# Editing a nanobody against tungsten formylmethanofuran dehydrogenase

A tyrosine on a short helix marks this site, alongside a valine, a methionine and proline-bearing loops. The target is tungsten formylmethanofuran dehydrogenase from an unclassified Planctomycetota bacterium, possibly a single domain of it. All structures are computed, and every statement about binding comes from prediction rather than measurement.

Target: MARVSIAVGLCKGCELCIPFCPHDSLTMSRHLNEHGLPTVYFKEDHPCSGCKYCAVMCPEAAIEIFK

Starting nanobody: QVQLQESGGGLVMTGGSLRLSCAVSGRIDDHYIMAWFRQAPGKEREFVSGMMLINGRSYSADSVKDRFTISRDKTKNTVYLQMNSLKPEDTAVYYCAAVDVRDVYYRPVGFYFDYWGQGTQVTVSS

This is the structural model for those sequences.
Amino acid sequence: MARVSIAVGLCKGCELCIPFCPHDSLTMSRHLNEHGLPTVYFKEDHPCSGCKYCAVMCPEAAIEIFK
Amino acid sequence: QVQLQESGGGLVMTGGSLRLSCAVSGRIDDHYIMAWFRQAPGKEREFVSGMMLINGRSYSADSVKDRFTISRDKTKNTVYLQMNSLKPEDTAVYYCAAVDVRDVYYRPVGFYFDYWGQGTQVTVSS
């Protein structure tokens, strides 16, 4: 089972990764990180196939995929 | 390997339309993202529009949302960018790019795509 790790300190809330998840498993957090920016997070109980689409589209290199 | 060649650029008046083409030589499959980027003089290259080949879902950057649409013709192995309601700020060299998402293990900051075309100039005059 694959999983997604998001480095919230690197994420700048551009939201580009969200449309590039085929399972719609990413969304914006309601809470701001320590830099005052909204960040993306992985929805609970949603699937991750390990496809890496979100990681490819993150310009901040904030997303890592683990298998 | 994959080779990409853009065409269709040119000079157009504000409010006009252009359709860019990206001819793909080589094999691409459902594991690819195809995208358009642009770079204006003195600026960093920016994402314009992209498509996941696995399901055909596409997304255009907010600055061009509702004006630019990416599409694909599988039979011609060609990707398009339809550009409507063009503005002078759209003036840039436009690049077609492709990446096999399975080949991405580590990436630096910025967009890292495996294959890039040579670019086609779009100039929007007032």

Numbering is sequential along each chain, without an antibody scheme. Edits are always to the binder, and each trial is compared with the baseline, the best design so far.

## Trial 1: V101I/Y105R

In CDR3, Val101 rests on target Tyr53 and Val56, while Tyr105 grazes Lys52. The variant is a weaker predicted binder than the baseline. No reliable pose emerges. Extra bulk at 101 or a positive charge near Lys52 could be responsible.

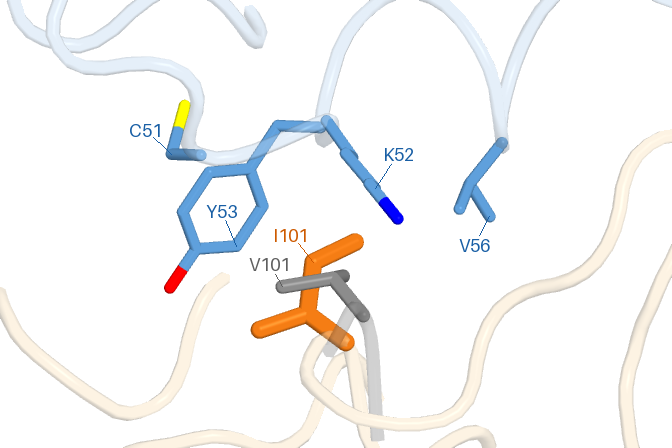
V101I beside target Lys52, Tyr53 and Val56, with the old side chain gray, the new one orange and target residues blue. Only one of the repeated predictions is pictured each time, with dashes for its possible hydrogen bonds; the text follows the consensus of the predictions, so the two can differ.

## Trial 2: F111Y/F113D

CDR3 Phe111 lies against target Leu16, Met57 and Pro59, and Phe113 against Met57. These edits yield a looser predicted binder. The pose is uncertain, but both bring polar groups to a nonpolar patch, where shedding water may be costly.

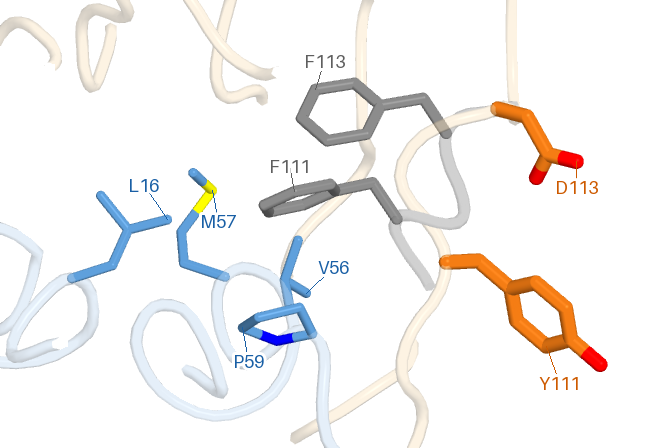
F111Y/F113D laid onto the earlier pose, with target Leu16, Met57 and Pro59.

## Trial 3: Y59R/V109R

CDR2 Tyr59 covers target Leu16, Pro19 and Phe20; CDR3 Val109 skims Pro59, Glu60 and Ala61. The variant is predicted to outperform the baseline and replaces it. Arg59 keeps the Pro19 and Phe20 contacts, and Arg109 forms a salt bridge with target Glu60, though near the like-charged Lys12. The bridge may help offset packing lost by binder Phe47, Arg107 and Phe113.

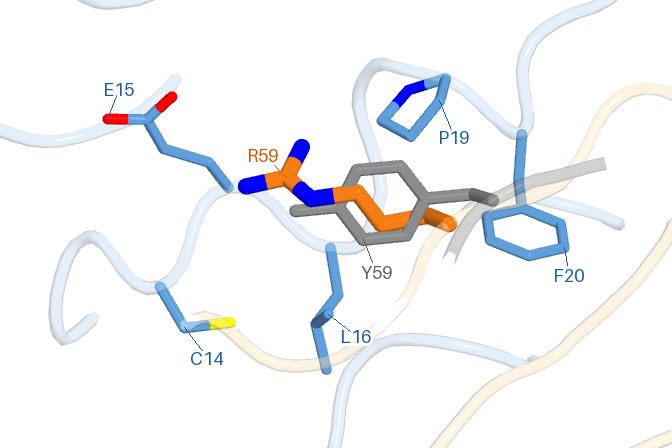
Y59R with target Leu16, Pro19 and Phe20.

## Trial 4: Y32W/I54F

CDR1 Tyr32 brushes target Tyr53, and CDR2 Ile54 packs against it. Predicted binding is essentially unchanged, so the baseline stays. Trp32 remains peripheral, while Phe54 trades Tyr53 for target Pro22, plausibly an even exchange.

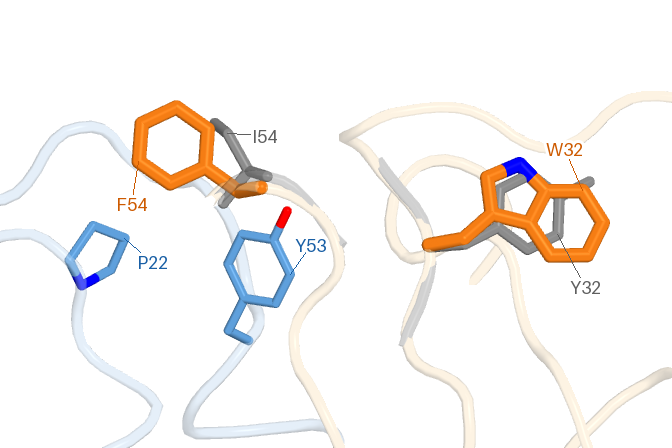
Y32W/I54F with target Pro22 and Tyr53.

## Trial 5: I54L/F111L

Ile54 contacts target Tyr53, and Phe111 contacts Leu16, Met57 and Pro59. The binder is likely tighter in the model, and both edits carry forward. Leu54 reaches Pro22 as well as Tyr53, Leu111 keeps all three partners, and binder Arg59 gains Leu16. Leucine may fit these surfaces better, though the two edits cannot be separated.

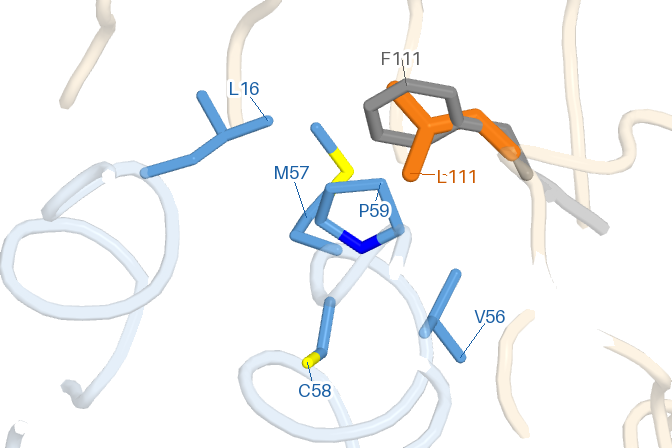
F111L with target Leu16, Met57 and Pro59.

## Trial 6: M51D/L54V

In CDR2, Met51 scarcely meets target Phe20, while Leu54 spans Pro22 and Tyr53. The variant is a far weaker predicted binder, with no dependable pose. Valine may be too short for that span, and aspartate may disturb the loop's own packing.

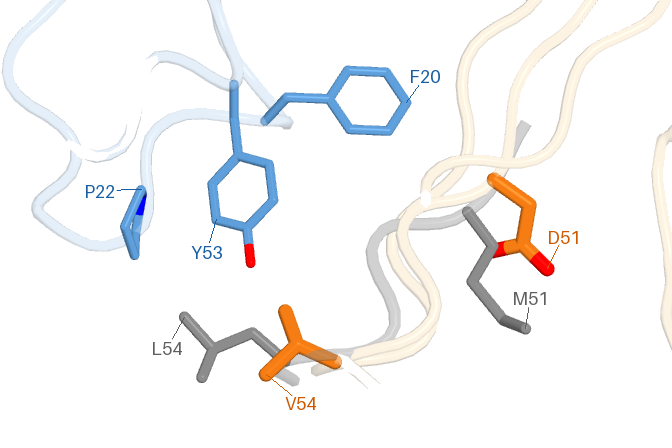
M51D/L54V with target Phe20, Pro22 and Tyr53.

## Trial 7: Y105D/Y106N

CDR3 Tyr105 grazes target Lys52, and Tyr106 has no lasting contact. The edits yield a tighter predicted binder, which becomes the baseline. Asn106 makes a backbone-to-backbone hydrogen bond with target Ile65, and binder Pro108 gains Val56. Asp105 still only grazes Lys52, so a reshaped loop seems a likelier explanation than charge pairing.

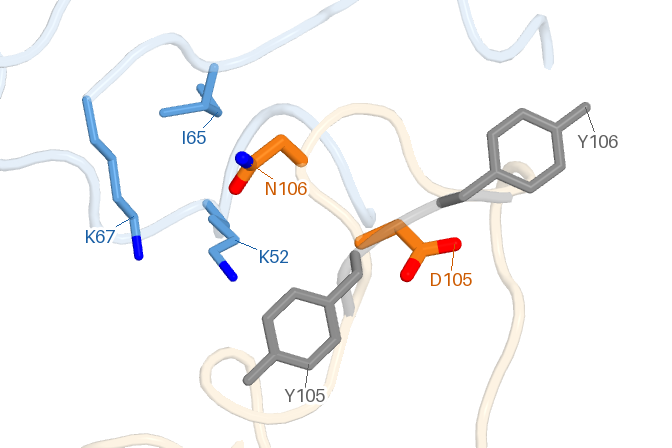
Y105D/Y106N with target Lys52, Ile65 and Lys67, the old binder laid onto the new pose.

## Trial 8: L54T/G110P

Leu54 spans target Pro22 and Tyr53; CDR3 Gly110 lightly touches Val56, Cys58, Pro59 and Ala61. The variant is predicted to underperform the baseline by a wide margin. Binder Pro110 packs against Pro59 and Ala61, but Thr54 retains only a faint Tyr53 contact. Lost nonpolar coverage or a stiffened backbone could account for the drop.

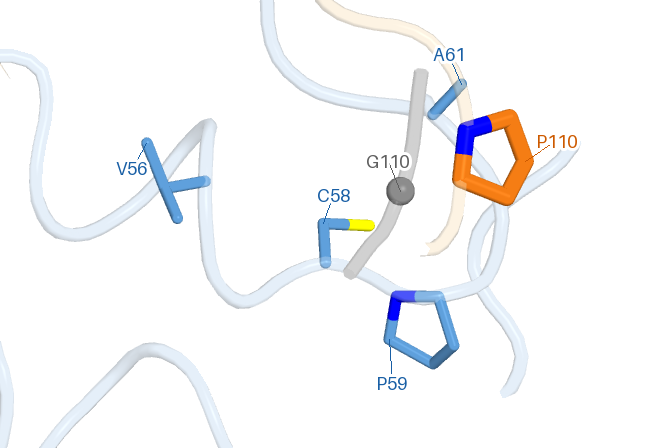
G110P with target Val56, Cys58, Pro59 and Ala61.

## Trial 9: P108W/L111Y

CDR3 Pro108 sits on target Ala55 and Val56. Leu111 contacts Met57 and Pro59 and, in this baseline, shares a backbone hydrogen bond with Val56. Predicted binding is greatly reduced. Trp108 adds a hydrogen bond to the Ala55 backbone and Tyr111 reaches Leu16, but the bonds to target Val56, Ile65 and Ala61 disappear, as does Arg59's Leu16 contact. The larger rings probably displace CDR3.

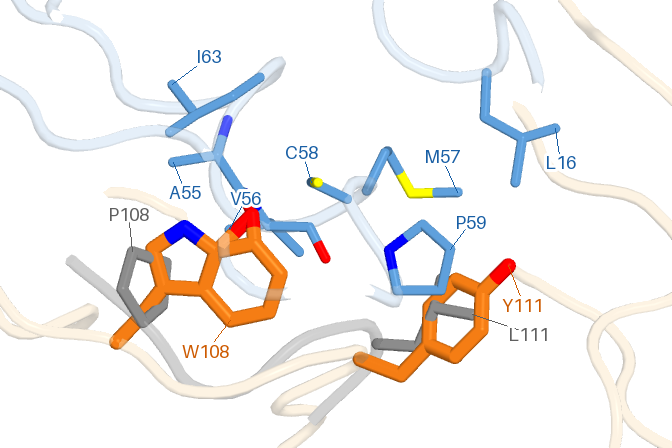
P108W/L111Y with target Leu16, Ala55, Val56, Met57 and Pro59.

## Trial 10: G50F/R59F

CDR2 Gly50 just meets target Phe20. Arg59 now hydrogen-bonds to the Glu15 backbone and lies along Leu16 and Pro19. The binder is likely much looser in the model, and its pose is unresolved. Phenylalanine cannot donate that bond, and a ring at 50 may crowd the interface.

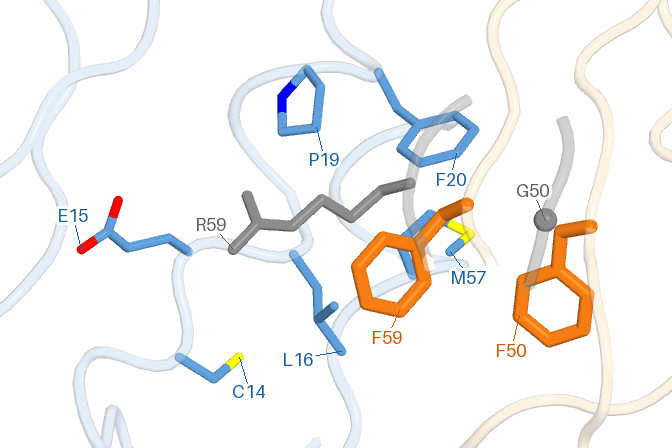
G50F/R59F with target Glu15, Leu16, Pro19 and Phe20.

## Trial 11: R109F/G110D

Arg109 by now only brushes target Ala61, and Gly110 skims Val56, Cys58, Pro59 and Ala61. The variant is a much weaker predicted binder. Phe109 finds no steady partner, and Asp110 makes only glancing contacts. The contacts explain little, although the loop may need glycine's flexibility.

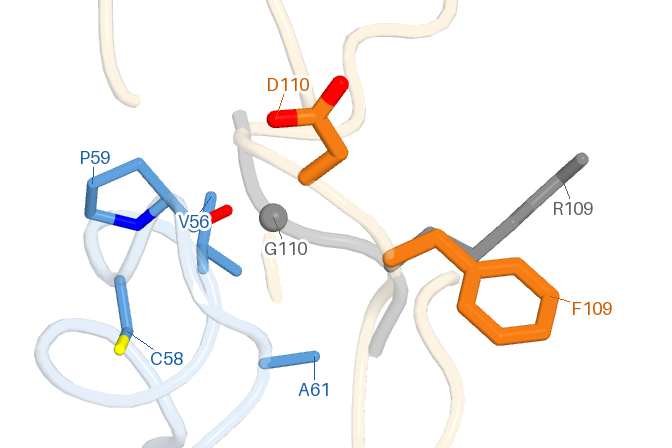
R109F/G110D with target Val56, Cys58, Pro59 and Ala61.

## Trial 12: G110D/F113M

Gly110 skims the same target residues, and Phe113 lightly touches Val56 and Met57. The edits yield a far looser predicted binder that lacks a credible pose. The recurrence of G110D casts suspicion on aspartate here, without isolating it.

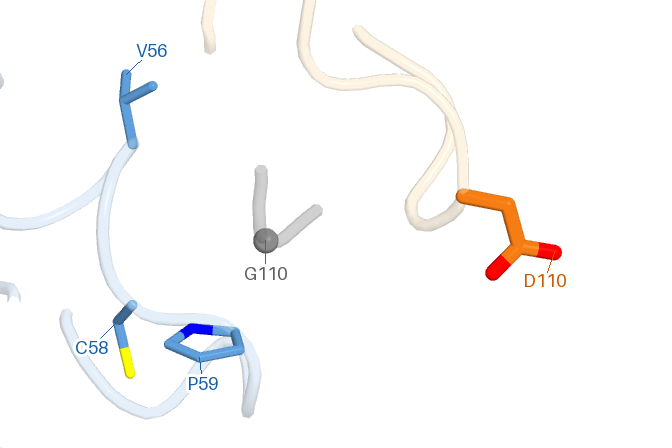
G110D laid onto the earlier pose, with target Val56, Cys58 and Pro59.

## Trial 13: S58T/D105E

CDR2 Ser58 grazes target Pro19 and Phe20, and Asp105 grazes Lys52. The variant is predicted to fall well short of the baseline. Both new side chains stay peripheral. Despite gains at target Phe20, Val56 and Pro59, binder Asn106 loses Ile65, and Arg107 loses Ala61 and Glu64. CDR3 appears to shift even though its charge is preserved.

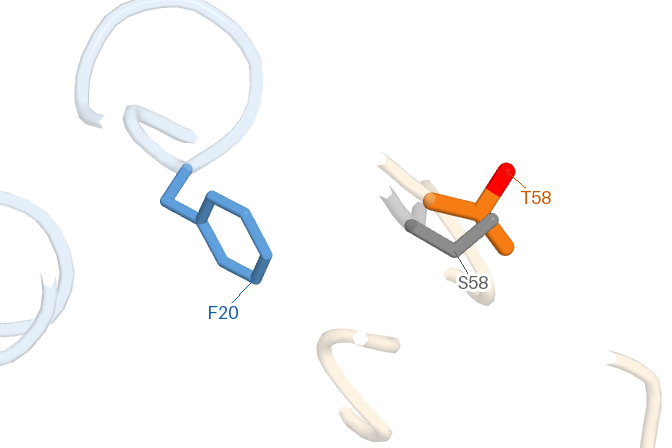
S58T with target Phe20.

## Trial 14: L54G/P108V

Leu54 covers target Pro22 and Tyr53, and Pro108 covers Ala55 and Val56. Predicted binding is sharply reduced. Val108 keeps both partners, whereas Gly54 holds neither. The missing side chain is the visible loss, but proline's rigidity may also matter.

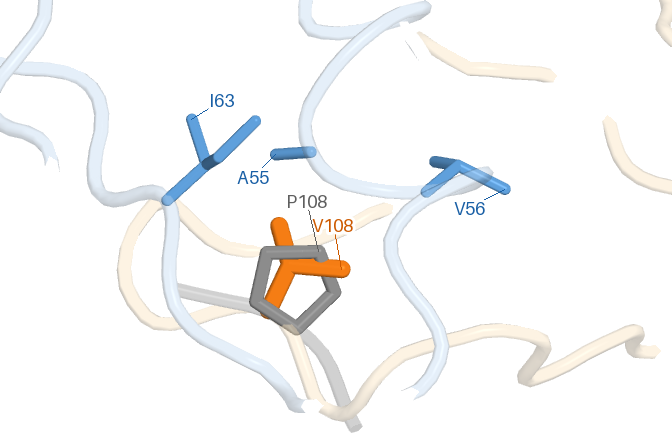
P108V with target Ala55, Val56 and Ile63.

## Trial 15: V104G/R107G

CDR3 Val104 packs against target Lys52 and Val56, and its backbone hydrogen-bonds to Lys52. Arg107 bonds to the Ala61 backbone and lies against Glu64. The modelled binder is likely far looser. Gly104 keeps only its hydrogen bond, Gly107 makes faint contacts, and binder Pro108 leaves the helix. New backbone bonds from binder Val101 and Arg102 to Lys52 apparently cannot replace the lost side chains.

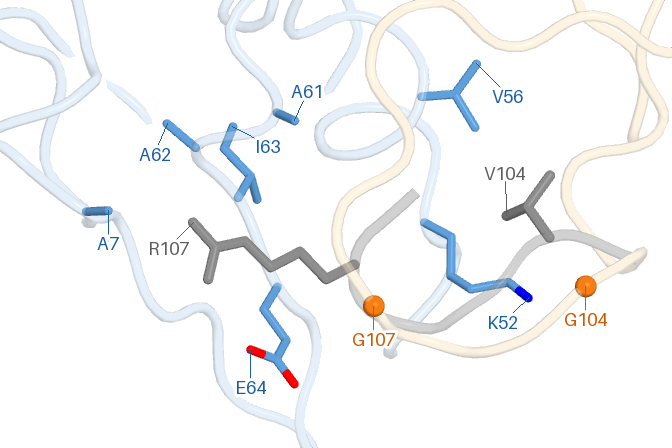
V104G/R107G with target Lys52, Val56, Ala61 and Glu64.

## Trial 16: S58G/R59K

Ser58 grazes target Pro19 and Phe20, while Arg59 bonds to Glu15 and contacts Leu16 and Pro19. The variant is a roughly equivalent predicted binder, and the baseline stays. Gly58 remains marginal. Lys59 packs along all three of arginine's partners without the hydrogen bond, suggesting that a long, positively charged side chain suffices.

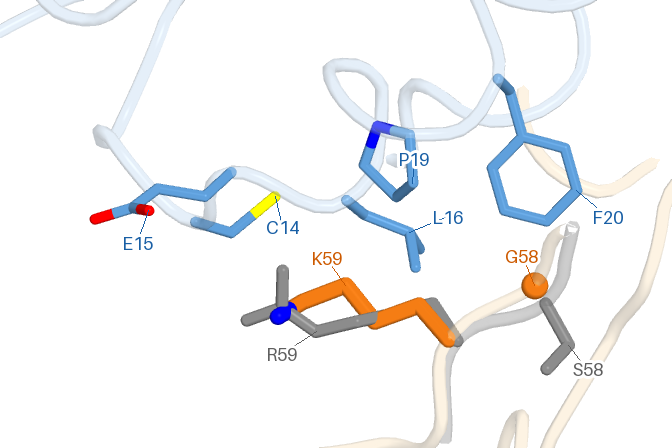
S58G/R59K with target Glu15, Leu16, Pro19 and Phe20.

## Trial 17: M52K/R57I

CDR2 Met52 nestles among target Phe20, Pro22 and Tyr53. Arg57 bonds to the Cys21 backbone and forms a salt bridge with Asp24. The edits yield a much looser predicted binder. Lys52 of the binder bonds to the Phe20 backbone but loses Pro22, and Ile57 contacts only Pro19. Binder Leu54 and Arg107 also lose contacts. Removing the salt bridge and placing charge among nonpolar rings are both plausible costs.

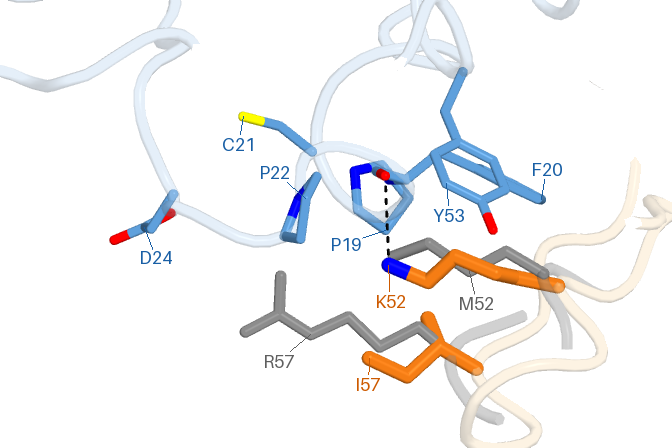
M52K/R57I with target Phe20, Cys21, Pro22, Asp24 and Tyr53.

## Trial 18: D105Q/L111I

Asp105 grazes target Lys52; Leu111 bonds to the Val56 backbone and contacts Met57 and Pro59. The variant is predicted to underperform the baseline markedly. Gln105 has no steady contact, and Ile111 keeps the packing but loses the bond. Binder Asn106 and Arg107 again release Ile65, Ala61 and Glu64, suggesting a loop shift that gains at Val56, Pro59 and Glu60 do not offset.

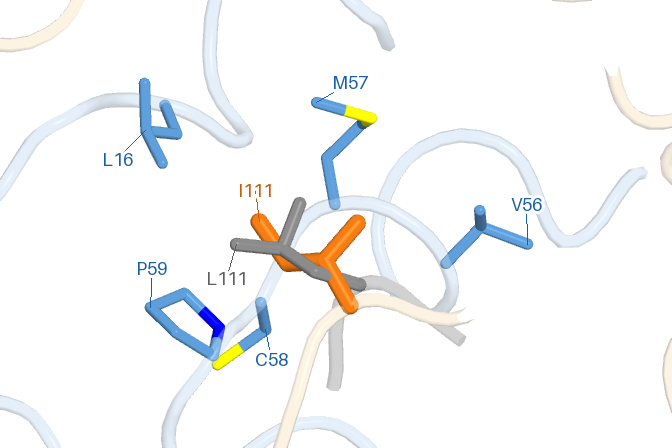
L111I with target Leu16, Val56, Met57 and Pro59.

## What the predictions favor

The best design comes from trial 7 and carries I54L/Y59R/Y105D/Y106N/V109R/F111L. It is predicted to bind far better than the start, with moderate confidence in its interface.

Final nanobody: QVQLQESGGGLVMTGGSLRLSCAVSGRIDDHYIMAWFRQAPGKEREFVSGMMLLNGRSRSADSVKDRFTISRDKTKNTVYLQMNSLKPEDTAVYYCAAVDVRDVDNRPRGLYFDYWGQGTQVTVSS

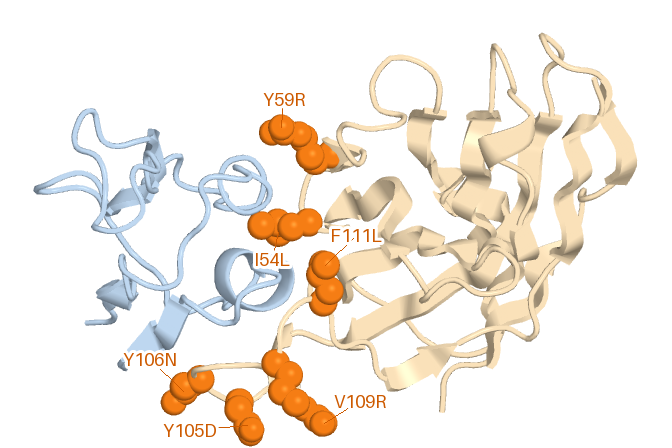
The final complex, target pale blue and binder pale orange, with side chains that differ from the start as orange spheres.

The predictions favor nonpolar cover over target Leu16, Phe20, Pro22, Tyr53, Val56, Met57 and Pro59. Binder Ile33, Phe47, Met52, Val101, Val104 and Pro108 supply it, together with leucines at 54 and 111.

At the edges, they favor binder Arg57 facing target Asp24, and arginine or lysine at 59 beside Glu15. CDR3 does best with Asp105, Asn106 and Arg107, in a shape that hydrogen-bonds to the target backbone at Val56, Ala61 and Ile65.

The changes to avoid are small side chains at binder position 54, tyrosine at 111, charge within the nonpolar patch, replacement of Gly110 and edits that loosen those CDR3 bonds. Because every trial pairs two edits, each single-position preference remains an inference.